# Side-chain changes in a minibinder against a cohesin domain

The target is a cohesin domain-containing protein from an Acidobacteriota bacterium.

Target sequence: MVIAALVVGGFLATSCSDTDARVTATGPTTLAFEPASAFFNVSPSTVFAQTVRPSFCPAFPPFTAVLDLSISAGSLSLSVTDITVRFVDTFGVSMPQVTLPAPVMTTQFGSALVQARQTRVFPLSLGLGCATGQQGTATVIVVFRDSNGRMSSGQVMAFIR

Starting binder sequence: MSSEEIIKEIAEEVKELLEKGILRLEDGELFIDPDKEAPFTIFMLSPKENSRIIAIIGKKNNLYLQTKDGKVFHLYVNEDKELLIEEVL

A model of the two together, with the target as the first chain:
Amino acid sequence: MVIAALVVGGFLATSCSDTDARVTATGPTTLAFEPASAFFNVSPSTVFAQTVRPSFCPAFPPFTAVLDLSISAGSLSLSVTDITVRFVDTFGVSMPQVTLPAPVMTTQFGSALVQARQTRVFPLSLGLGCATGQQGTATVIVVFRDSNGRMSSGQVMAFIR
Amino acid sequence: MSSEEIIKEIAEEVKELLEKGILRLEDGELFIDPDKEAPFTIFMLSPKENSRIIAIIGKKNNLYLQTKDGKVFHLYVNEDKELLIEEVL
Repeated sequence: MVIAALVVGGFLATSCSDTDARVTATGPTTLAFEPASAFFNVSPSTVFAQTVRPSFCPAFPPFTAVLDLSISAGSLSLSVTDITVRFVDTFGVSMPQVTLPAPVMTTQFGSALVQARQTRVFPLSLGLGCATGQQGTATVIVVFRDSNGRMSSGQVMAFIR
Repeated sequence: MSSEEIIKEIAEEVKELLEKGILRLEDGELFIDPDKEAPFTIFMLSPKENSRIIAIIGKKNNLYLQTKDGKVFHLYVNEDKELLIEEVL
């Protein structure tokens, strides 16, 4: 007597709607649209530091590094909510993170809006030294909200020499 | 510590930054020495500094001080060329 016992787990799972996985969206409209895309760039990607004179630092001369943060919006406009900068030298010595205060974003840039399909440039001058070597990596972290209310983030790096 | 006492301590640190030449007040212009004409500067102070202020942010005549505990103080020059400090709420 040949009895093939086939387990029909898929049939039982589809025989009623009780297995409907509730789709949970992090924002009210994101399920209807692809997530907004953004492209981040720093220019130049290798920045030559400029030593400050006279030096006010006891151990390492202070320096500046000038770079442009470019933010390119995809299909949705973006509002930049935070820009965070950190620096780590080639010996692994780091500075405390600095997050730009909201009043600075408003005063310096007027608005933090990047219109859909546009590129906006945020010029930055980083002043460092005193406790770190001149060579290292600056990381710029951008938090933004798209016009559908979705929050996201991205980061870019520049090498400082 | 009261807000009045905190602002007094910040004012003393600003005085020290001026004496060291990190901050400059010349002819009614307030700026960070390394890059006076920069359109926007983030000057990160060493974590080894024994001070409350960890960064000076902004451009000439309109600077912000960020502290270790996350407070922000606006440092600016008024039309009478006076240096003012106020906590940003």

All structures and outcomes described here come from computation, and none was measured experimentally.

## Trial 1: D33K/T41S

In the starting binder, D33 grazed target R53 and T41 grazed target S125. The variant ranked higher and became the reference, the design on which further changes were built. K33 lay loosely along target V52, R53 and P54, while S41 stayed near S125. Binder M44 gained a backbone hydrogen bond to target G129, so better strand pairing may have helped.

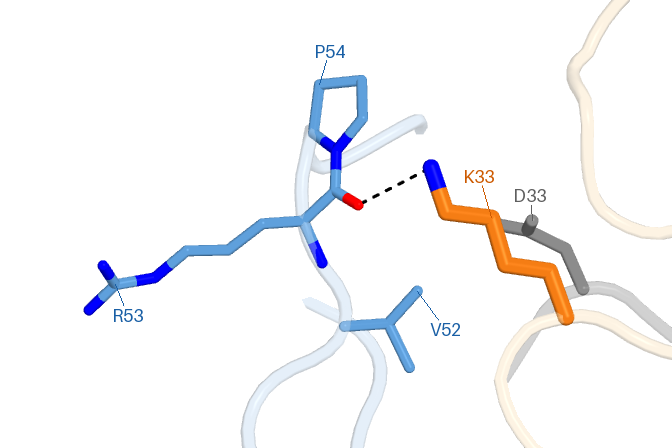
D33K beside target V52, R53 and P54, with the old side chain in gray, the new one in orange and target residues in blue. The close-ups each come from a single predicted structure, whose polar contacts are dashed; some don't hold up in repeat predictions, and the text doesn't count them.

## Trial 2: I42M/I54W

Binder I42 packed against target V98, L100 and L126, and I54 against P96. The changes were predicted to be damaging and were dropped. W54 still met target P96, but M42 traded L100 and L126 for V85. Flexible methionine may have suited this hydrophobic patch less well than branched isoleucine.

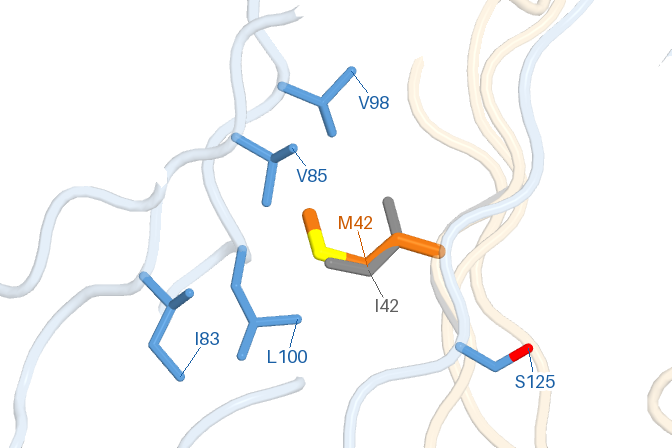
I42M near target V85, V98 and L100, with the old binder laid onto the new pose.

## Trial 3: M44H/Y64L/Q66Y

Binder M44 sat among target V85, M95, V98 and L128, Y64 touched V104, and Q66 hydrogen-bonded to the T99 backbone. This was a much poorer predicted binder. H44 gained a hydrogen bond to target G127 but lost L128; L64 kept V104, and Y66 lost the T99 bond. Placing polar histidine among nonpolar side chains was a plausible cost.

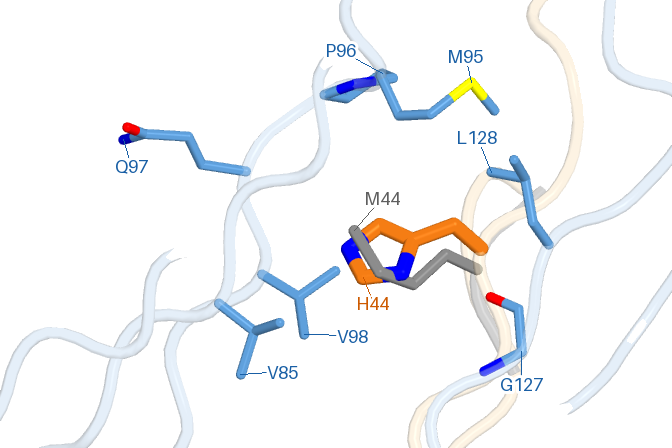
M44H among target V85, M95, V98, G127 and L128.

## Trial 4: M44P/I54Y

Besides its hydrophobic packing, binder M44 made backbone hydrogen bonds to target G127 and G129; I54 rested on P96. The variant ranked far lower. P44 lost those bonds along with target V85 and M95, and Y54 only skimmed P96 to V98. Proline lacks a backbone NH, which probably disrupted the strand pairing.

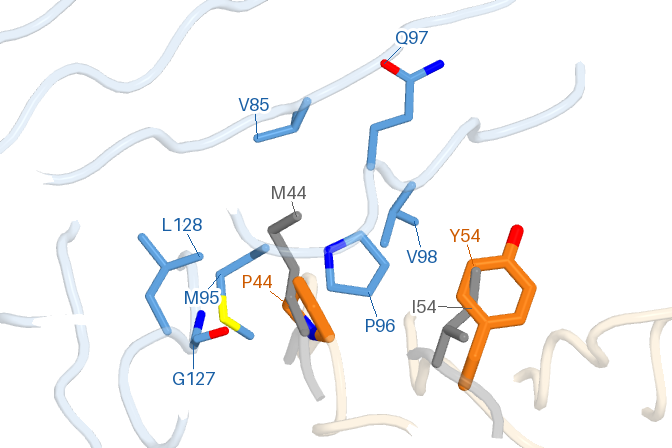
M44P/I54Y near target M95, P96, V98 and L128.

## Trial 5: M44Y/A55D

Binder M44 and A55 both packed against target V98, with M44 also reaching V85, M95 and L128. Replacing them was predicted to be severely damaging. No reliable pose emerged, leaving no contacts to interpret, though a bulky ring and a charge could both be awkward beside this nonpolar patch.

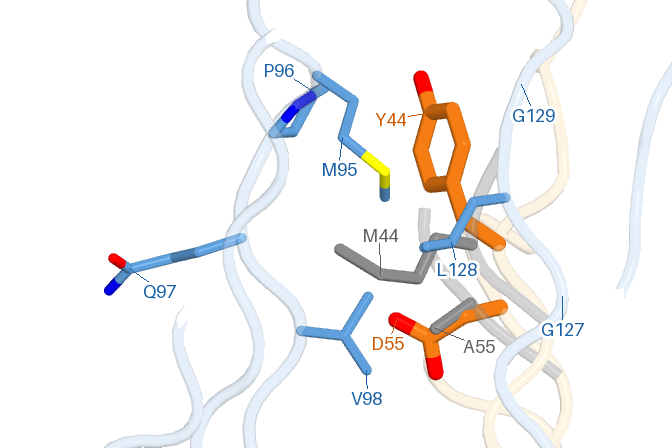
M44Y/A55D with target M95, V98 and L128.

## Trial 6: I42A/F43E

Binder I42 covered target V98, L100 and L126, while F43 lay across F56 and G127 to G129. The pair ranked well below the reference. A42 kept its backbone bonds but none of its packing, and E43 touched only target G127. Strand pairing apparently needed hydrophobic side chains to support it.

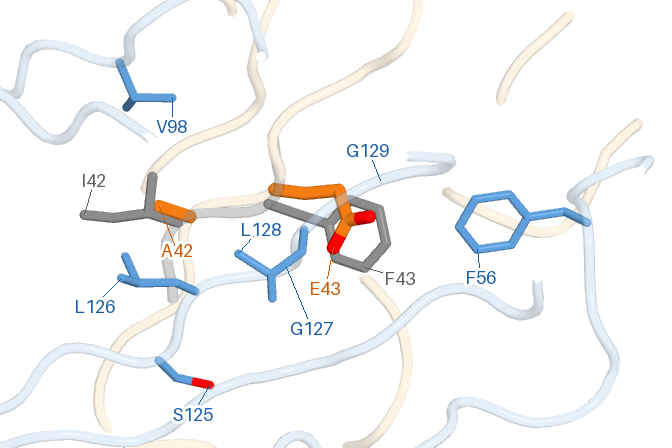
I42A/F43E near target F56, V98 and S125 to G129.

## Trial 7: F40H/I42T/Y64H

Binder F40 nestled among target L100, V104, Q108, F109 and L124; I42 adjoined it at L100, and Y64 at V104. The result was a far poorer predicted binder. The pose shifted, with H40 moving toward target V66 and P123 and T42 packing only on S125. H64 hydrogen-bonded to target Q108, but this evidently could not offset the lost hydrophobic packing.

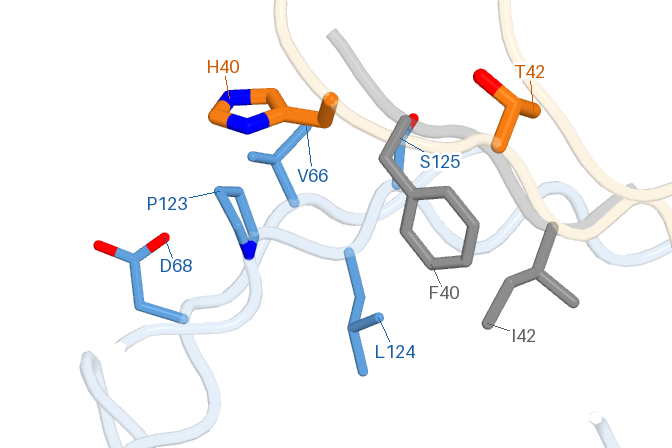
F40H/I42T near target V66 and P123 to S125, with the old binder laid onto the new pose.

## Trial 8: A38Q/L45P

Binder A38 lightly touched target S125, and L45 brushed M95 and P96. This variant ranked lower and was set aside. Neither new residue held a steady target contact, and binder D35 lost its hydrogen bond to target S125. Proline may have distorted the strand next to binder M44.

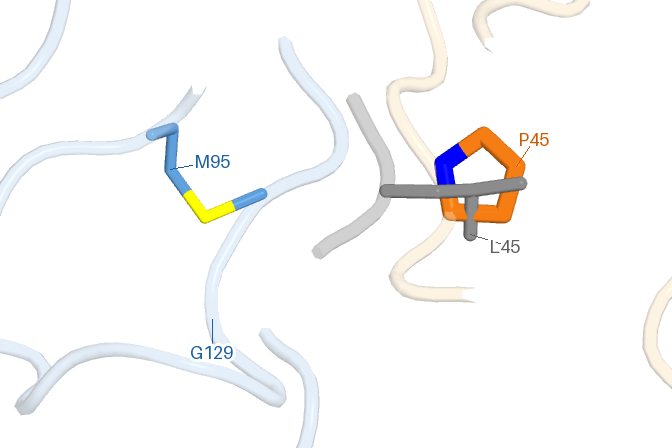
L45P near target M95 and G129.

## Trial 9: M44K/L45F/S46G

Binder M44 occupied the patch around target V85 and M95, while L45 and S46 had only glancing contacts nearby. A large predicted loss followed. In a shifted pose, K44 hydrogen-bonded to the target P96 backbone but lost V85 and the G129 bond; F45 and G46 made no steady contact. Lysine's charge was probably ill suited to the patch.

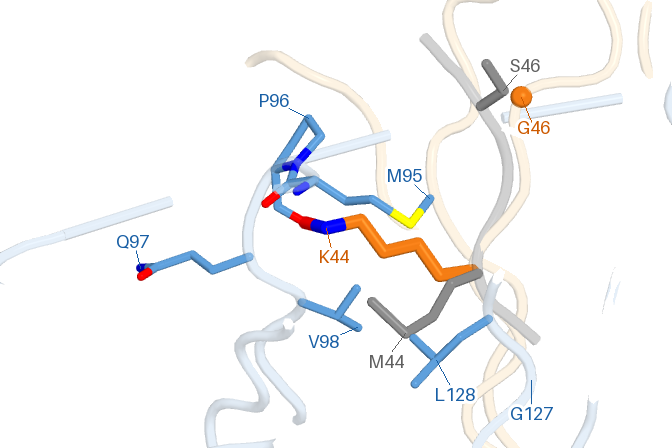
M44K/S46G near target M95, P96, V98 and L128, with the old binder laid onto the new pose.

## Trial 10: P34G/P47K/I57L

Binder P34 packed on target V52 and T64, P47 on P96, and I57 on L100, P101 and V104. The combination was predicted to be advantageous and became the reference. L57 preserved its position's contacts, whereas G34 and K47 made weaker ones or none. Elsewhere, binder K33 reached target P54, and binder E49 met G129 and hydrogen-bonded to the C130 backbone. Removing the prolines may have let both loops settle, though no change was tested alone.

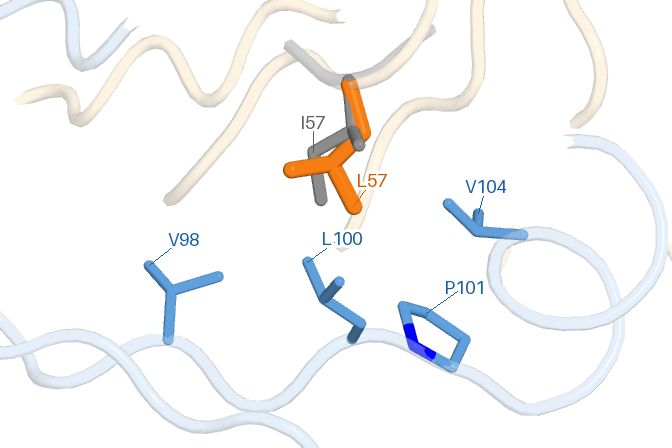
I57L beside target L100, P101 and V104.

## Trial 11: F40Y/M44F/Y64W

Binder F40 sat in the pocket by target L100 and F109, M44 lay by V85 and M95, and Y64 touched V104 and hydrogen-bonded to T107. The variant fell far down the ranking. F44 retained methionine's contacts, but Y40 left the pocket for target T64, L126 and G127, and W64 lost the T107 bond. The pocket may have had no room for an added hydroxyl.

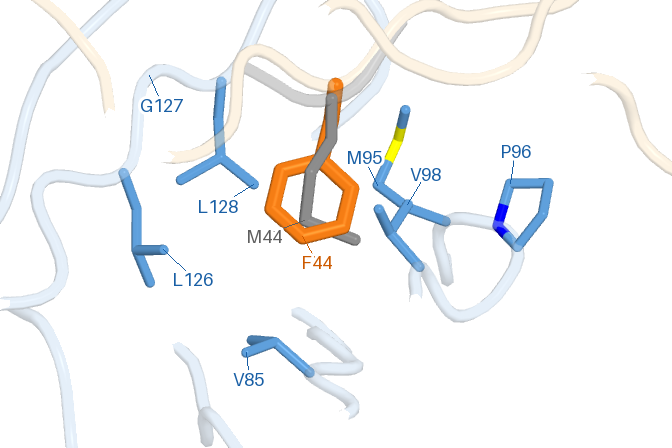
M44F among target V85, M95, V98 and L128.

## Trial 12: G34I/F43T/L45M

Binder G34 skimmed target V52 and T64, F43 covered F56 and G127 to G129, and L45 brushed M95 and P96. These changes were predicted to be strongly damaging. The pose moved: I34 met target V52 and F60, while T43 and M45 lay along P58 to P61. Losing the ring over the target's glycines may have let the binder slide.

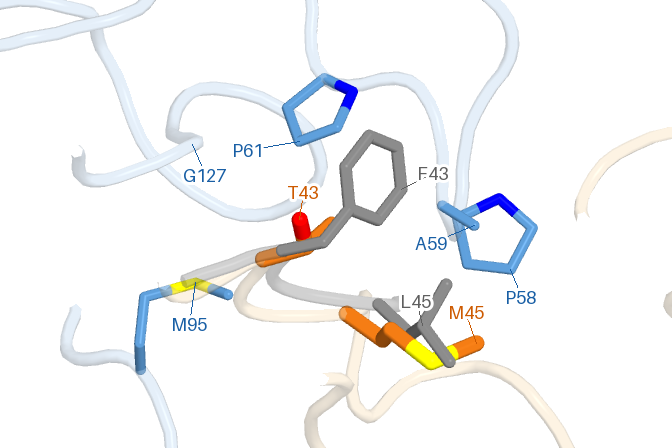
F43T/L45M near target P58, A59 and P61, with the old binder laid onto the new pose.

## Trial 13: A38V/F43L/Q66L

Binder A38 grazed target S125, F43 spanned F56 and G127 to G129, and Q66 bonded to T99 and packed on P101. The new design ranked much lower. V38 packed on target S125, but L43 kept only G127 and L66 lost the hydrogen bond. Glycines leave the backbone exposed, and a flat ring probably covered it better than leucine.

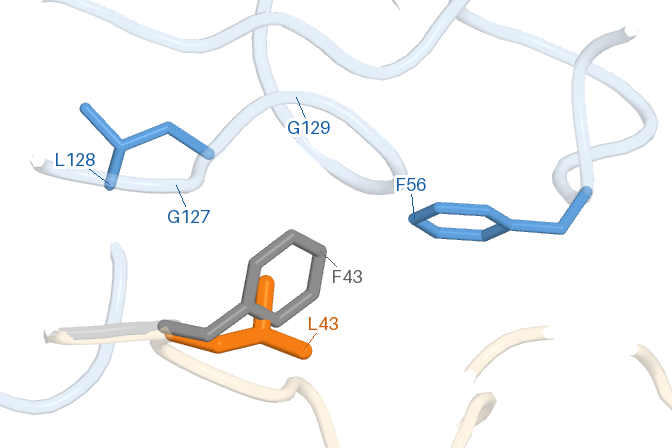
F43L near target F56 and G127 to G129.

## Trial 14: K20G/K33R/F40W

Binder K20 brushed target F56, K33 packed on V52, P54 and F56, and F40 filled the pocket by L100 and F109. A far poorer predicted binder resulted, with no dependable pose. Tryptophan may have been too large for the pocket, and glycine may have weakened the binder's first helix.

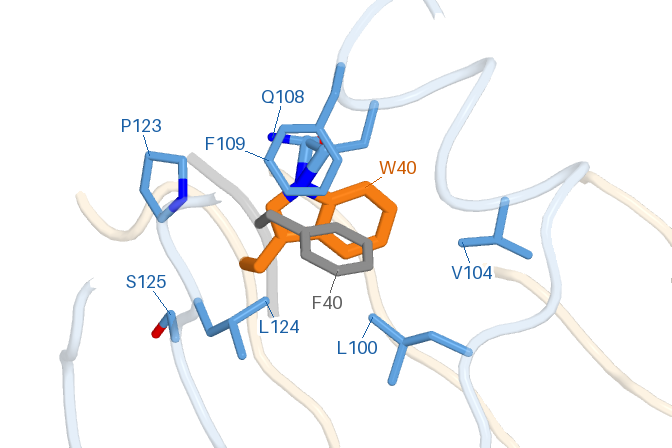
F40W with target L100, V104, Q108, F109 and L124.

## Trial 15: D35E/A55I/Y64E

Binder D35 touched target T64 and hydrogen-bonded to S125, A55 met V98, and Y64 engaged V104 and T107. The set ranked far below the reference. Its placement was too uncertain to explain the loss, although crowding at binder position 55 or a charge beside target V104 could have contributed.

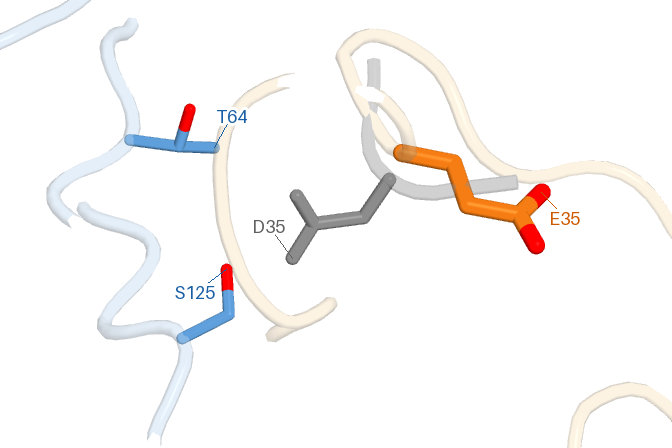
D35E near target T64 and S125, with the variant laid onto the earlier design's pose.

## Trial 16: E49Y/A55Y

Binder E49 lay against target G129 and C130, bonding to the latter's backbone, and A55 touched V98. The two tyrosines were predicted to be highly damaging, and no credible pose was found. Aspartate, isoleucine and tyrosine at binder position 55 had all accompanied this result, suggesting little room there.

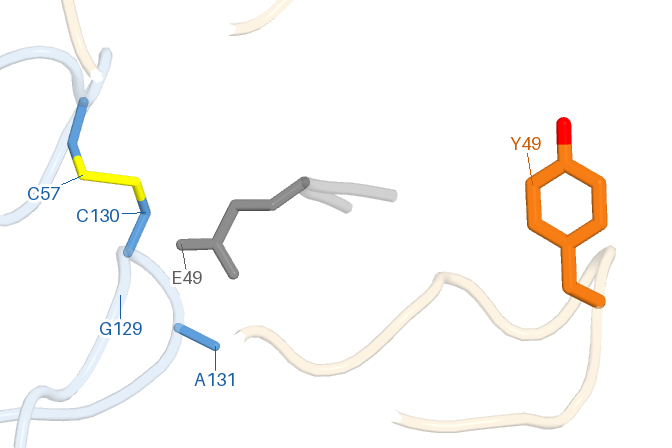
E49Y near target G129, C130 and A131, with the variant laid onto the earlier design's pose.

## Trial 17: I42T/I54F/N62L

Binder I42 packed on target L100 and L126, while I54 grazed Q97 and V98, and N62 grazed T107. The ranking dropped steeply, and the complex could not be modelled reliably. As in trial 7, threonine may have offered too little hydrophobic surface at binder position 42.

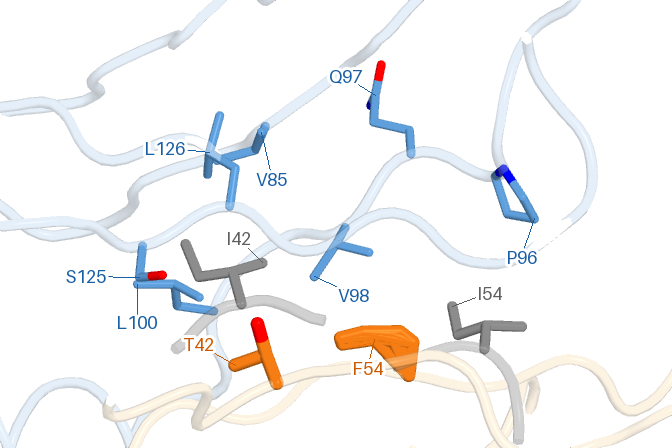
I42T/I54F near target V98, L100 and L126, with the variant laid onto the earlier design's pose.

## Trial 18: D35L/A38E/N62F

Binder D35 packed on target T64 and hydrogen-bonded to S125, A38 barely reached S125, and N62 brushed T107. This was a better predicted binder, and the changes were kept. L35 stayed on target T64, while E38 took over hydrogen bonding to S125 and packed against V66. F62 had no steady contact, but binder I42 now reached target V85 and V98. The gain may have come from relocating the acidic group and leaving a nonpolar side chain on T64.

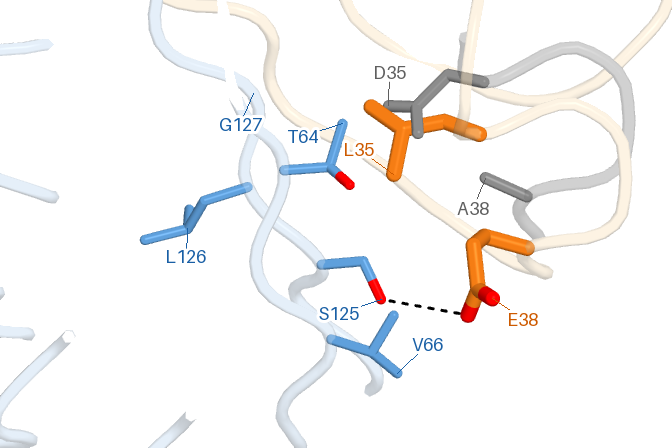
D35L/A38E beside target T64, V66 and S125.

## The resulting design

The trial 18 design was the best overall, ranking far above the start with a confidently predicted interface. It carried D33K/P34G/D35L/A38E/T41S/P47K/I57L/N62F.

Final binder sequence: MSSEEIIKEIAEEVKELLEKGILRLEDGELFIKGLKEEPFSIFMLSKKENSRIIAILGKKNFLYLQTKDGKVFHLYVNEDKELLIEEVL

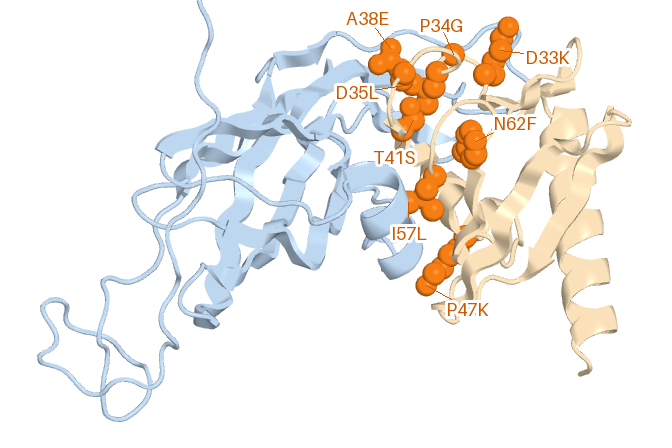
The final complex, with the target in pale blue, the binder in pale orange and side chains that differ from the start as orange spheres.

## What this target wants from a binder

The predictions favor a binder strand, residues 40 to 44, that pairs with the backbone of target S125, G127 and G129 and supports that pairing with hydrophobic side chains. They favor phenylalanine at 40 for the pocket around target L100, V104 and F109, isoleucine at 42 against V98, L100 and L126, a flat phenylalanine ring at 43 over G127 to G129, and methionine at 44 among V85, M95, V98 and L128. Every variant altering these positions ranked lower, although each carried more than one change.

Around this core, the models favor a small residue at binder 55 beside target V98, leucine at 57 on L100, and Y64 and Q66 as hydrogen-bond partners for target T107 and T99. The gains came from changes around the core, including lysine at binder 33 near target V52, leucine at 35 on T64 and glutamate at 38 bonding to S125.

The predictions argue against proline in the pairing strand, polar or charged replacements in its hydrophobic core, larger rings at binder 40, and bulky residues at 54 or 55.